Scientist: The target is a YdhG-like domain-containing protein from Bacteroidota.

Target sequence: MPSKKPANIDEYIADFPAETQALLEQMRATIKNAVPDAHETISYGMPAFKLNSVSIWFAAYKKHIGLYPMYGMDKFKDEMEQYRGKGTKDTLQFTYDKPLPLELIAKIVKYKMEKGQS

Starting minibinder: MEKLIATRKLKSKKTGKTATAKIFYDEKTDITRARLIYRDKKGKLEEYEAPIPGVSENIINFLFDLAKMRLEDD

A model of the two together, with the target as the first chain:
Amino acid sequence: MPSKKPANIDEYIADFPAETQALLEQMRATIKNAVPDAHETISYGMPAFKLNSVSIWFAAYKKHIGLYPMYGMDKFKDEMEQYRGKGTKDTLQFTYDKPLPLELIAKIVKYKMEKGQS
Amino acid sequence: MEKLIATRKLKSKKTGKTATAKIFYDEKTDITRARLIYRDKKGKLEEYEAPIPGVSENIINFLFDLAKMRLEDD
């Protein structure tokens, strides 16, 4: 986690190494493009996108970027399984040793934000 | 060994269901984890948990919010 509370996602990202910044910008852009009506903000000290009553968060940690909340999502179970942390059903963890699955992230986020509108 | 560091009773606005969320921290792994045991709409006992690296007041509050979202969504 960054050493202080960032005011916006730009400030959050700025505290990381360049390679992590690039991944965080990819995540940010992918969510923004998938759900253009979502409001970008900082919540609990980390990046969040909010639309009505639905929120999605992401954050960079030592060994991965996390995406929350991701419980359920049976439609994408097989595609998501490789990114589940051991013992968790609510997170996706994208380790730094491979590229972000941007197409999958876009599909998941769009589905979650659209489903939560009902 | 995980240590219990916070407890909060949660209530669903939709259904009136209550459940107790517990936050644990493991110093060896530096992981904070929420646990919530609740009954789903078929009455089956389910367990929810979510791990996050690190520990802070923000992480604890975030995990309670995630647990509440799970309780509301069921």

Colleague: Every structure and binding effect we discuss is a computed prediction, and none is a laboratory measurement.

Scientist: The first candidate combines P51N in the binder's fourth strand with R70D in its helix. How does it fare?

Colleague: It ranks worse, so the starting design remains the current lead. Binder Pro51 rests against target Thr88, whereas asparagine hydrogen-bonds to target Gln93. Asp70 still touches target Tyr71, as arginine does, but binder Asp73 loses its hydrogen bond to that tyrosine. The charge reversal may be costly, though the two substitutions cannot be judged separately.

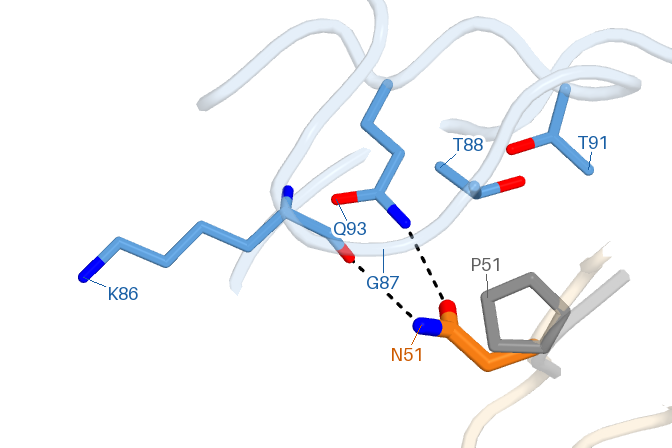
P51N near target Thr88, Thr91 and Gln93, with the old side chain gray, the new one orange and target residues blue. These views use one predicted model apiece and draw its polar contacts as dashes; the text goes by what most predictions agree on, which may be fewer bonds.

Scientist: What about N61E, in the helix?

Colleague: The ranking is about the same, and it is not kept. Both asparagine and glutamate lie against target Tyr44, so this contact seems to tolerate a longer, charged side chain.

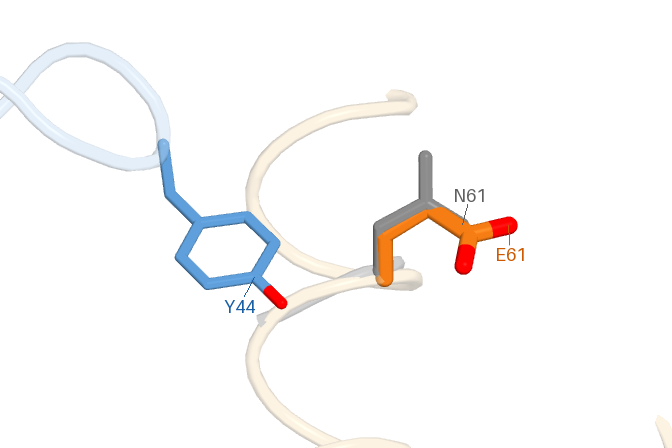
N61E beside target Tyr44.

Scientist: And Y48M with A50I, both in the fourth strand?

Colleague: That candidate ranks better and becomes the current lead. Methionine gives up binder Tyr48's hydrogen bond to target Asp90 and only grazes that residue. But where binder Ala50 hardly reaches Asp90, isoleucine fits against both it and target Tyr68. Binder Glu49 also gains a hydrogen bond, involving backbone, with target Thr88. The larger hydrophobic side chain at 50 plausibly fills spare room, although the credit belongs to the pair.

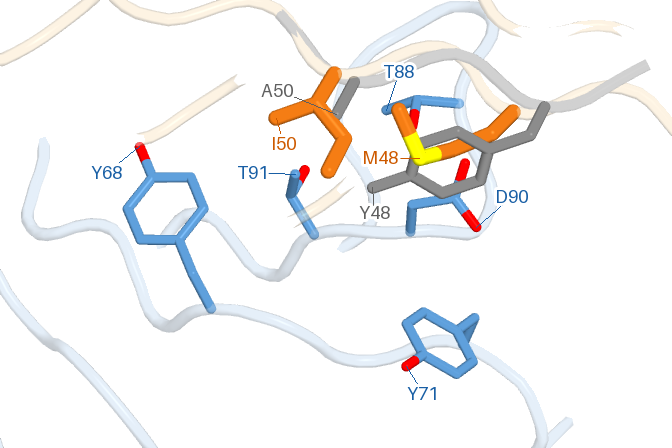
A50I and Y48M with target Tyr68, Tyr71, Thr88 and Asp90.

Scientist: How does that lead respond to F62R and D65M in the helix?

Colleague: It ranks far worse, and both are dropped. Binder Phe62 nestles among target Tyr44, Met46, Trp57 and Tyr68. Arginine keeps the Met46 contact but trades the aromatic packing for hydrogen bonds to target Tyr61 and the backbone of Tyr44 and Gly45. Met65 touches target Tyr44 and Trp57 but lacks aspartate's hydrogen bond to Tyr44. Neighboring helix contacts disappear too. My inference is that the new hydrogen bonds cannot pay for putting a charge in a hydrophobic patch, with the change at 65 possibly adding to the loss.

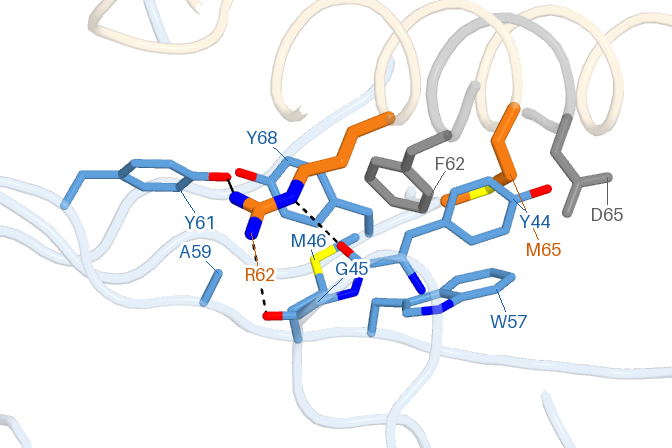
F62R and D65M among target Tyr44, Gly45, Met46, Trp57, Tyr61 and Tyr68.

Scientist: What does P51A do in the fourth strand?

Colleague: This one ranks better, so the current lead now carries Y48M, A50I and P51A. Alanine keeps proline's contact with target Thr88 and adds backbone hydrogen bonding with target Tyr68, Thr88 and Thr91. Binder Arg33 reaches the backbone of target Gly87, and binder Met48 meets target Tyr71, although a salt bridge between binder Arg70 and target Asp90 is among the losses. Proline has no backbone NH and restricts the chain's shape, so removing it probably lets the strand settle against the target loop. Asparagine also has that NH, but its larger side chain or the accompanying R70D may mask any benefit.

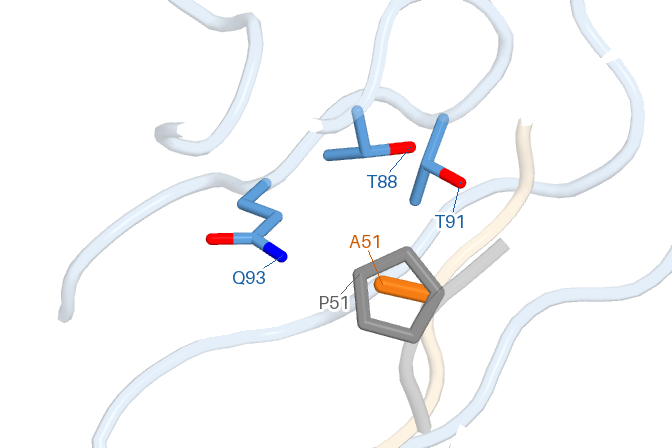
P51A near target Thr88, Thr91 and Gln93.

Scientist: Suppose we take I50T in the strand and D65V in the helix.

Colleague: The candidate ranks worse and is set aside. In the current lead, binder Ile50 touches target Tyr68, Pro69 and Asp90, while the smaller, more polar threonine retains only Tyr68. Valine at 65 stays against target Tyr44 but cannot make aspartate's hydrogen bond. Binder Glu49 also loses its hold on target Thr88. Either substitution could account for the decline.

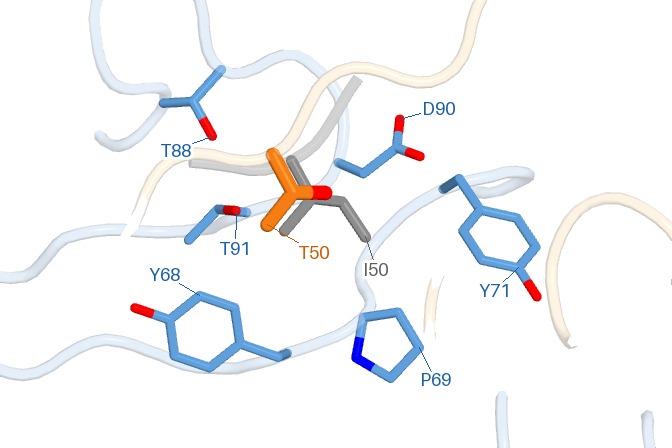
I50T with target Tyr68, Pro69, Thr88 and Asp90.

Scientist: Where do L66D and R70I, both in the helix, leave us?

Colleague: With a candidate that ranks far worse, so the lead stands. Binder Leu66 lies against target Trp57 and Pro69. Aspartate loses Trp57 and touches Pro69 and Tyr71 instead. Ile70 remains beside target Tyr71 without the backbone hydrogen bond seen with arginine, and binder Ala51 loses its bond to target Tyr68. A carboxylate on this nonpolar surface is a likely liability, since it has to shed water, but the pairing leaves that unproven.

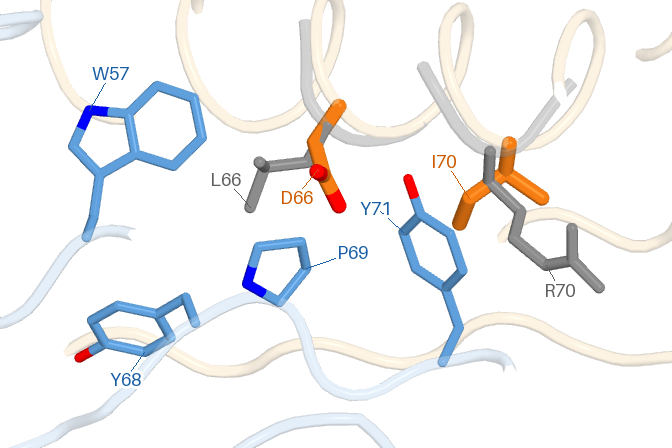
L66D and R70I with target Trp57, Tyr68, Pro69 and Tyr71.

Scientist: And L66T by itself?

Colleague: It ranks about level with the current lead, which stays. Threonine keeps the contact with target Pro69 and loses Trp57. A few backbone hydrogen bonds vanish elsewhere, while binder Ile52 picks up target Met46. Reaching Trp57 from position 66 therefore looks dispensable, which suggests that the previous candidate suffers from aspartate's charge, from R70I, or from both.

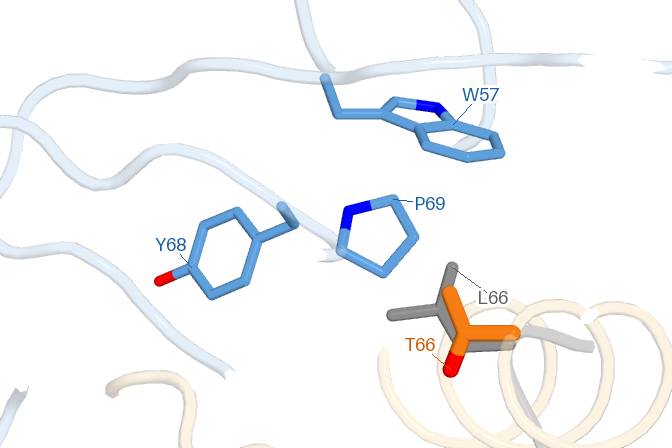
L66T beside target Trp57, Tyr68 and Pro69.

Scientist: What happens with I50F in the strand plus R70H in the helix?

Colleague: Together they rank far worse, and neither is kept. Phenylalanine still touches target Pro69 and Asp90, but contacts Tyr71 in place of Tyr68. Binder Met48 loses target Tyr71, and binder Ala51 loses its bond to target Thr91. His70 stays against Tyr71 without the backbone hydrogen bond. The ring at 50 may be too bulky for the space isoleucine fills, though histidine could contribute.

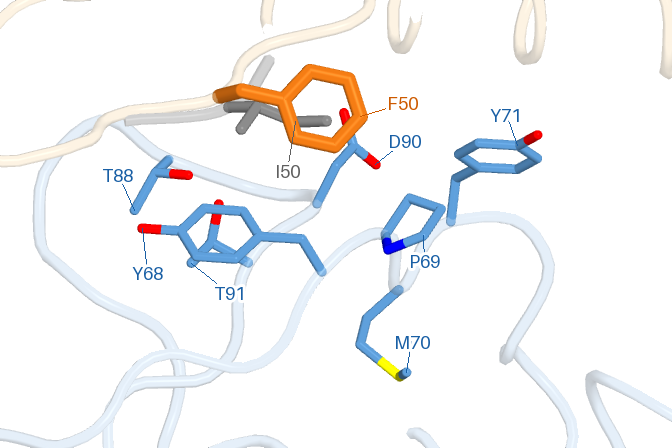
I50F among target Tyr68, Pro69, Tyr71, Asp90 and Thr91.

Scientist: How about E46R in the fourth strand with N58L in the helix?

Colleague: There is no real change in rank, so the lead is unchanged. Binder position 46 makes no lasting contact with the target as either residue. Leucine at 58 leans on target Tyr44 as asparagine does, but cannot hydrogen-bond to its backbone. That bond appears to be expendable, or else is offset by nonpolar contact.

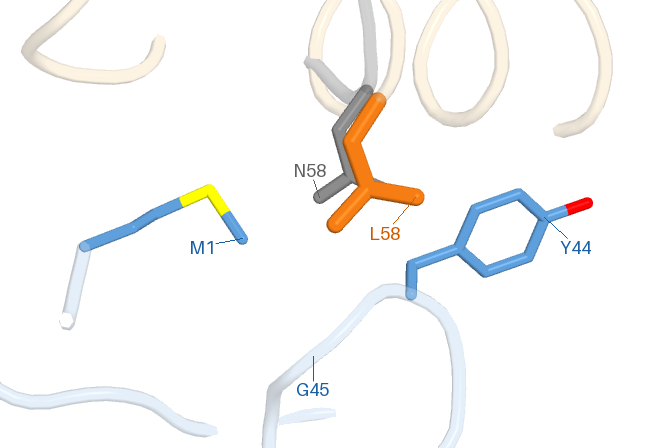
N58L near target Met1, Tyr44 and Gly45.

Scientist: Does E72N, also in the helix, make a difference?

Colleague: It ranks about the same and is not adopted. Neither side chain engages the target consistently, which probably explains why removing the charge matters so little.

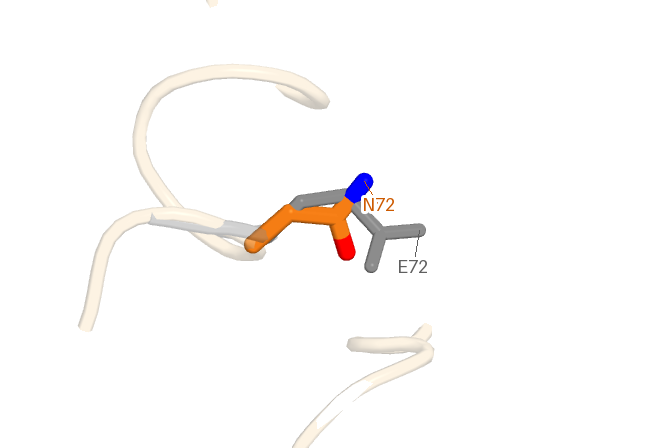
E72N, with no target residue close enough to be drawn.

Scientist: Then take I52L in the strand and F62M in the helix.

Colleague: The pair ranks worse, and the lead stays. Binder Ile52 spans target Tyr61 and Tyr68, whereas leucine touches only Tyr68. Met62 keeps target Tyr44, Met46 and Trp57 but misses the Tyr68 contact that phenylalanine makes. Binder Ala51 also loses its bonds to target Tyr68 and Thr91. Both replacements are hydrophobic, so shape seems to matter here, though I cannot say which costs more.

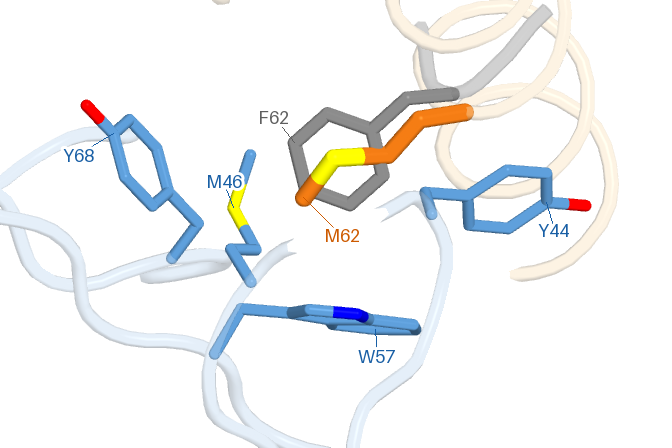
F62M among target Tyr44, Met46, Trp57 and Tyr68.

Scientist: What is the effect of R70V alone?

Colleague: The rank holds steady, and the lead keeps arginine. Valine preserves the contact with target Tyr71 but not the backbone hydrogen bond. Binder Asp73 gains a hydrogen bond to that tyrosine, while binder Met48 loses touch with it. Arginine thus seems unnecessary. This points toward L66D and I50F in the earlier pairs, although isoleucine and histidine at 70 need not behave like valine.

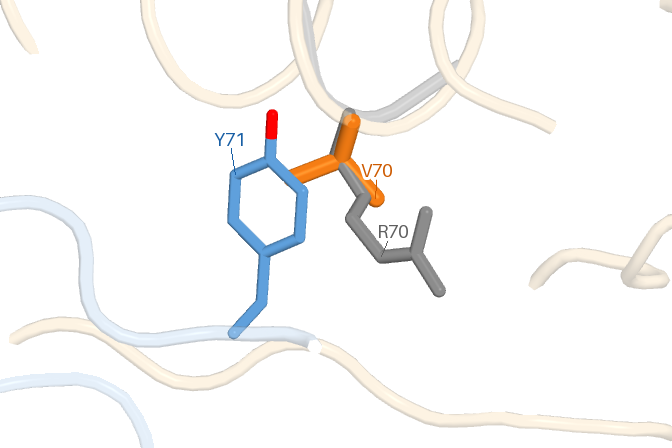
R70V beside target Tyr71.

Scientist: And if E46R accompanies R70V?

Colleague: Again it ranks about the same, so neither carries forward. Binder Arg46 now forms a salt bridge with target Asp74, which glutamate cannot do. Val70 stays against target Tyr71, while binder Met48 loses that tyrosine and binder Ile50 loses target Pro69. The salt bridge brings no evident net gain, perhaps because water competes for the charges.

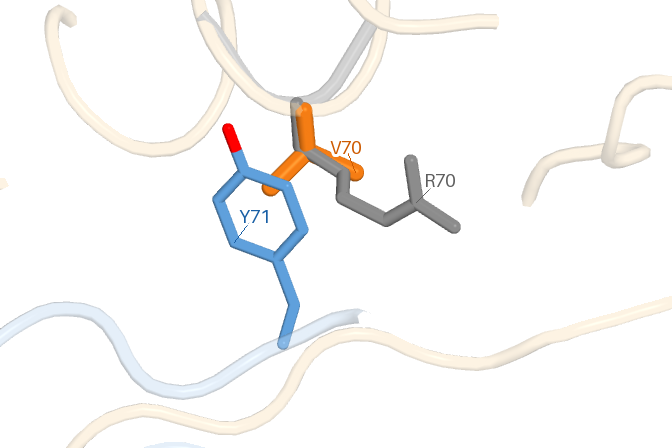
R70V next to target Tyr71, in the candidate that also carries E46R.

Scientist: What about T15S, in a binder loop?

Colleague: It ranks on a par with the current lead and is left out. Neither threonine nor serine has a persistent target contact, so losing a methyl group there appears harmless.

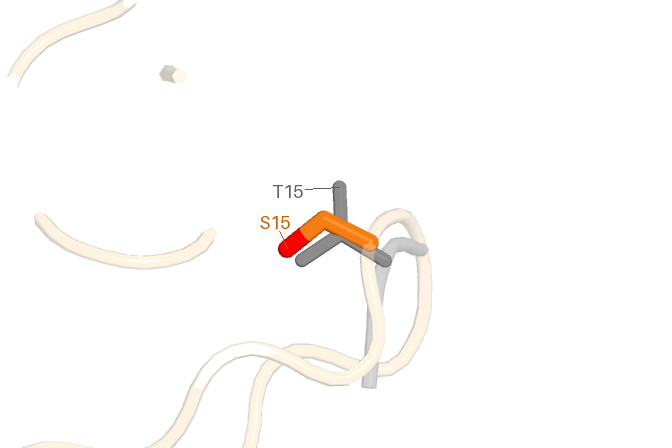
T15S, with no target residue near enough to be drawn.

Scientist: How does E46R do on its own?

Colleague: Its rank is essentially unchanged, and it is not kept. Like glutamate, binder Arg46 finds no stable partner on the target here. The salt bridge to target Asp74 appears only alongside R70V, so it looks unreliable.

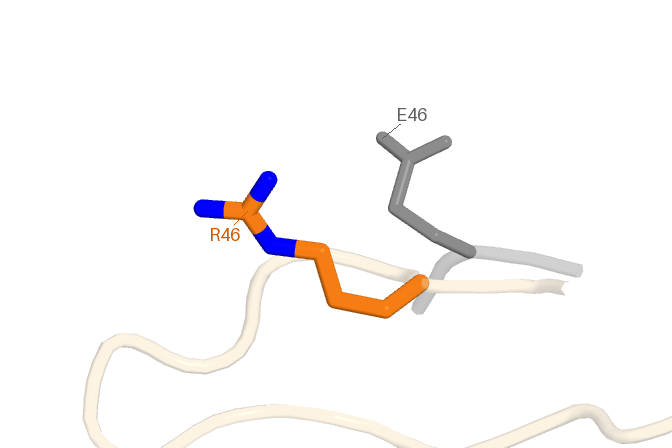
E46R, with no target residue within drawing range.

Scientist: Which design comes out best overall?

Colleague: The one carrying Y48M, A50I and P51A. It ranks far better than the starting design, and its interface is predicted with confidence.

Final sequence: MEKLIATRKLKSKKTGKTATAKIFYDEKTDITRARLIYRDKKGKLEEMEIAIPGVSENIINFLFDLAKMRLEDD

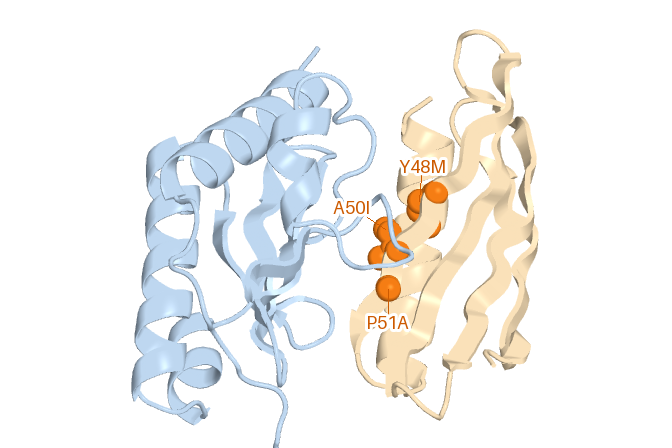
The whole final complex, with the target pale blue, the binder pale orange and the side chains that differ from the start as orange spheres.

Scientist: So what does this target want from a binder?

Colleague: The predictions favor a strand and a helix working together. Along the binder's strand, residues 47, 49 and 51 make backbone hydrogen bonds with the target loop from Thr88 to Thr91. Alanine in place of proline at 51 is the one gain traced to a single substitution. The favored strand also has Met48 against target Tyr71, a medium-sized hydrophobic Ile50 against target Tyr68, Pro69 and Asp90, and Ile52 and Pro53 against target Tyr61.

On the binder's helix, they favor aromatic Phe62 amid target Tyr44, Met46, Trp57 and Tyr68, with Asp65 hydrogen-bonding to Tyr44 and an uncharged residue at 66 beside target Pro69. Binder positions 15, 46, 58, 61 and 72 tolerate the changes tried, and 70 accepts valine.

The predictions argue against proline at binder position 51. They also disfavor charge at 62 or 66, threonine or phenylalanine at 50, leucine at 52, methionine at 62 and a nonpolar residue at 65, though each of those warnings rests on paired substitutions.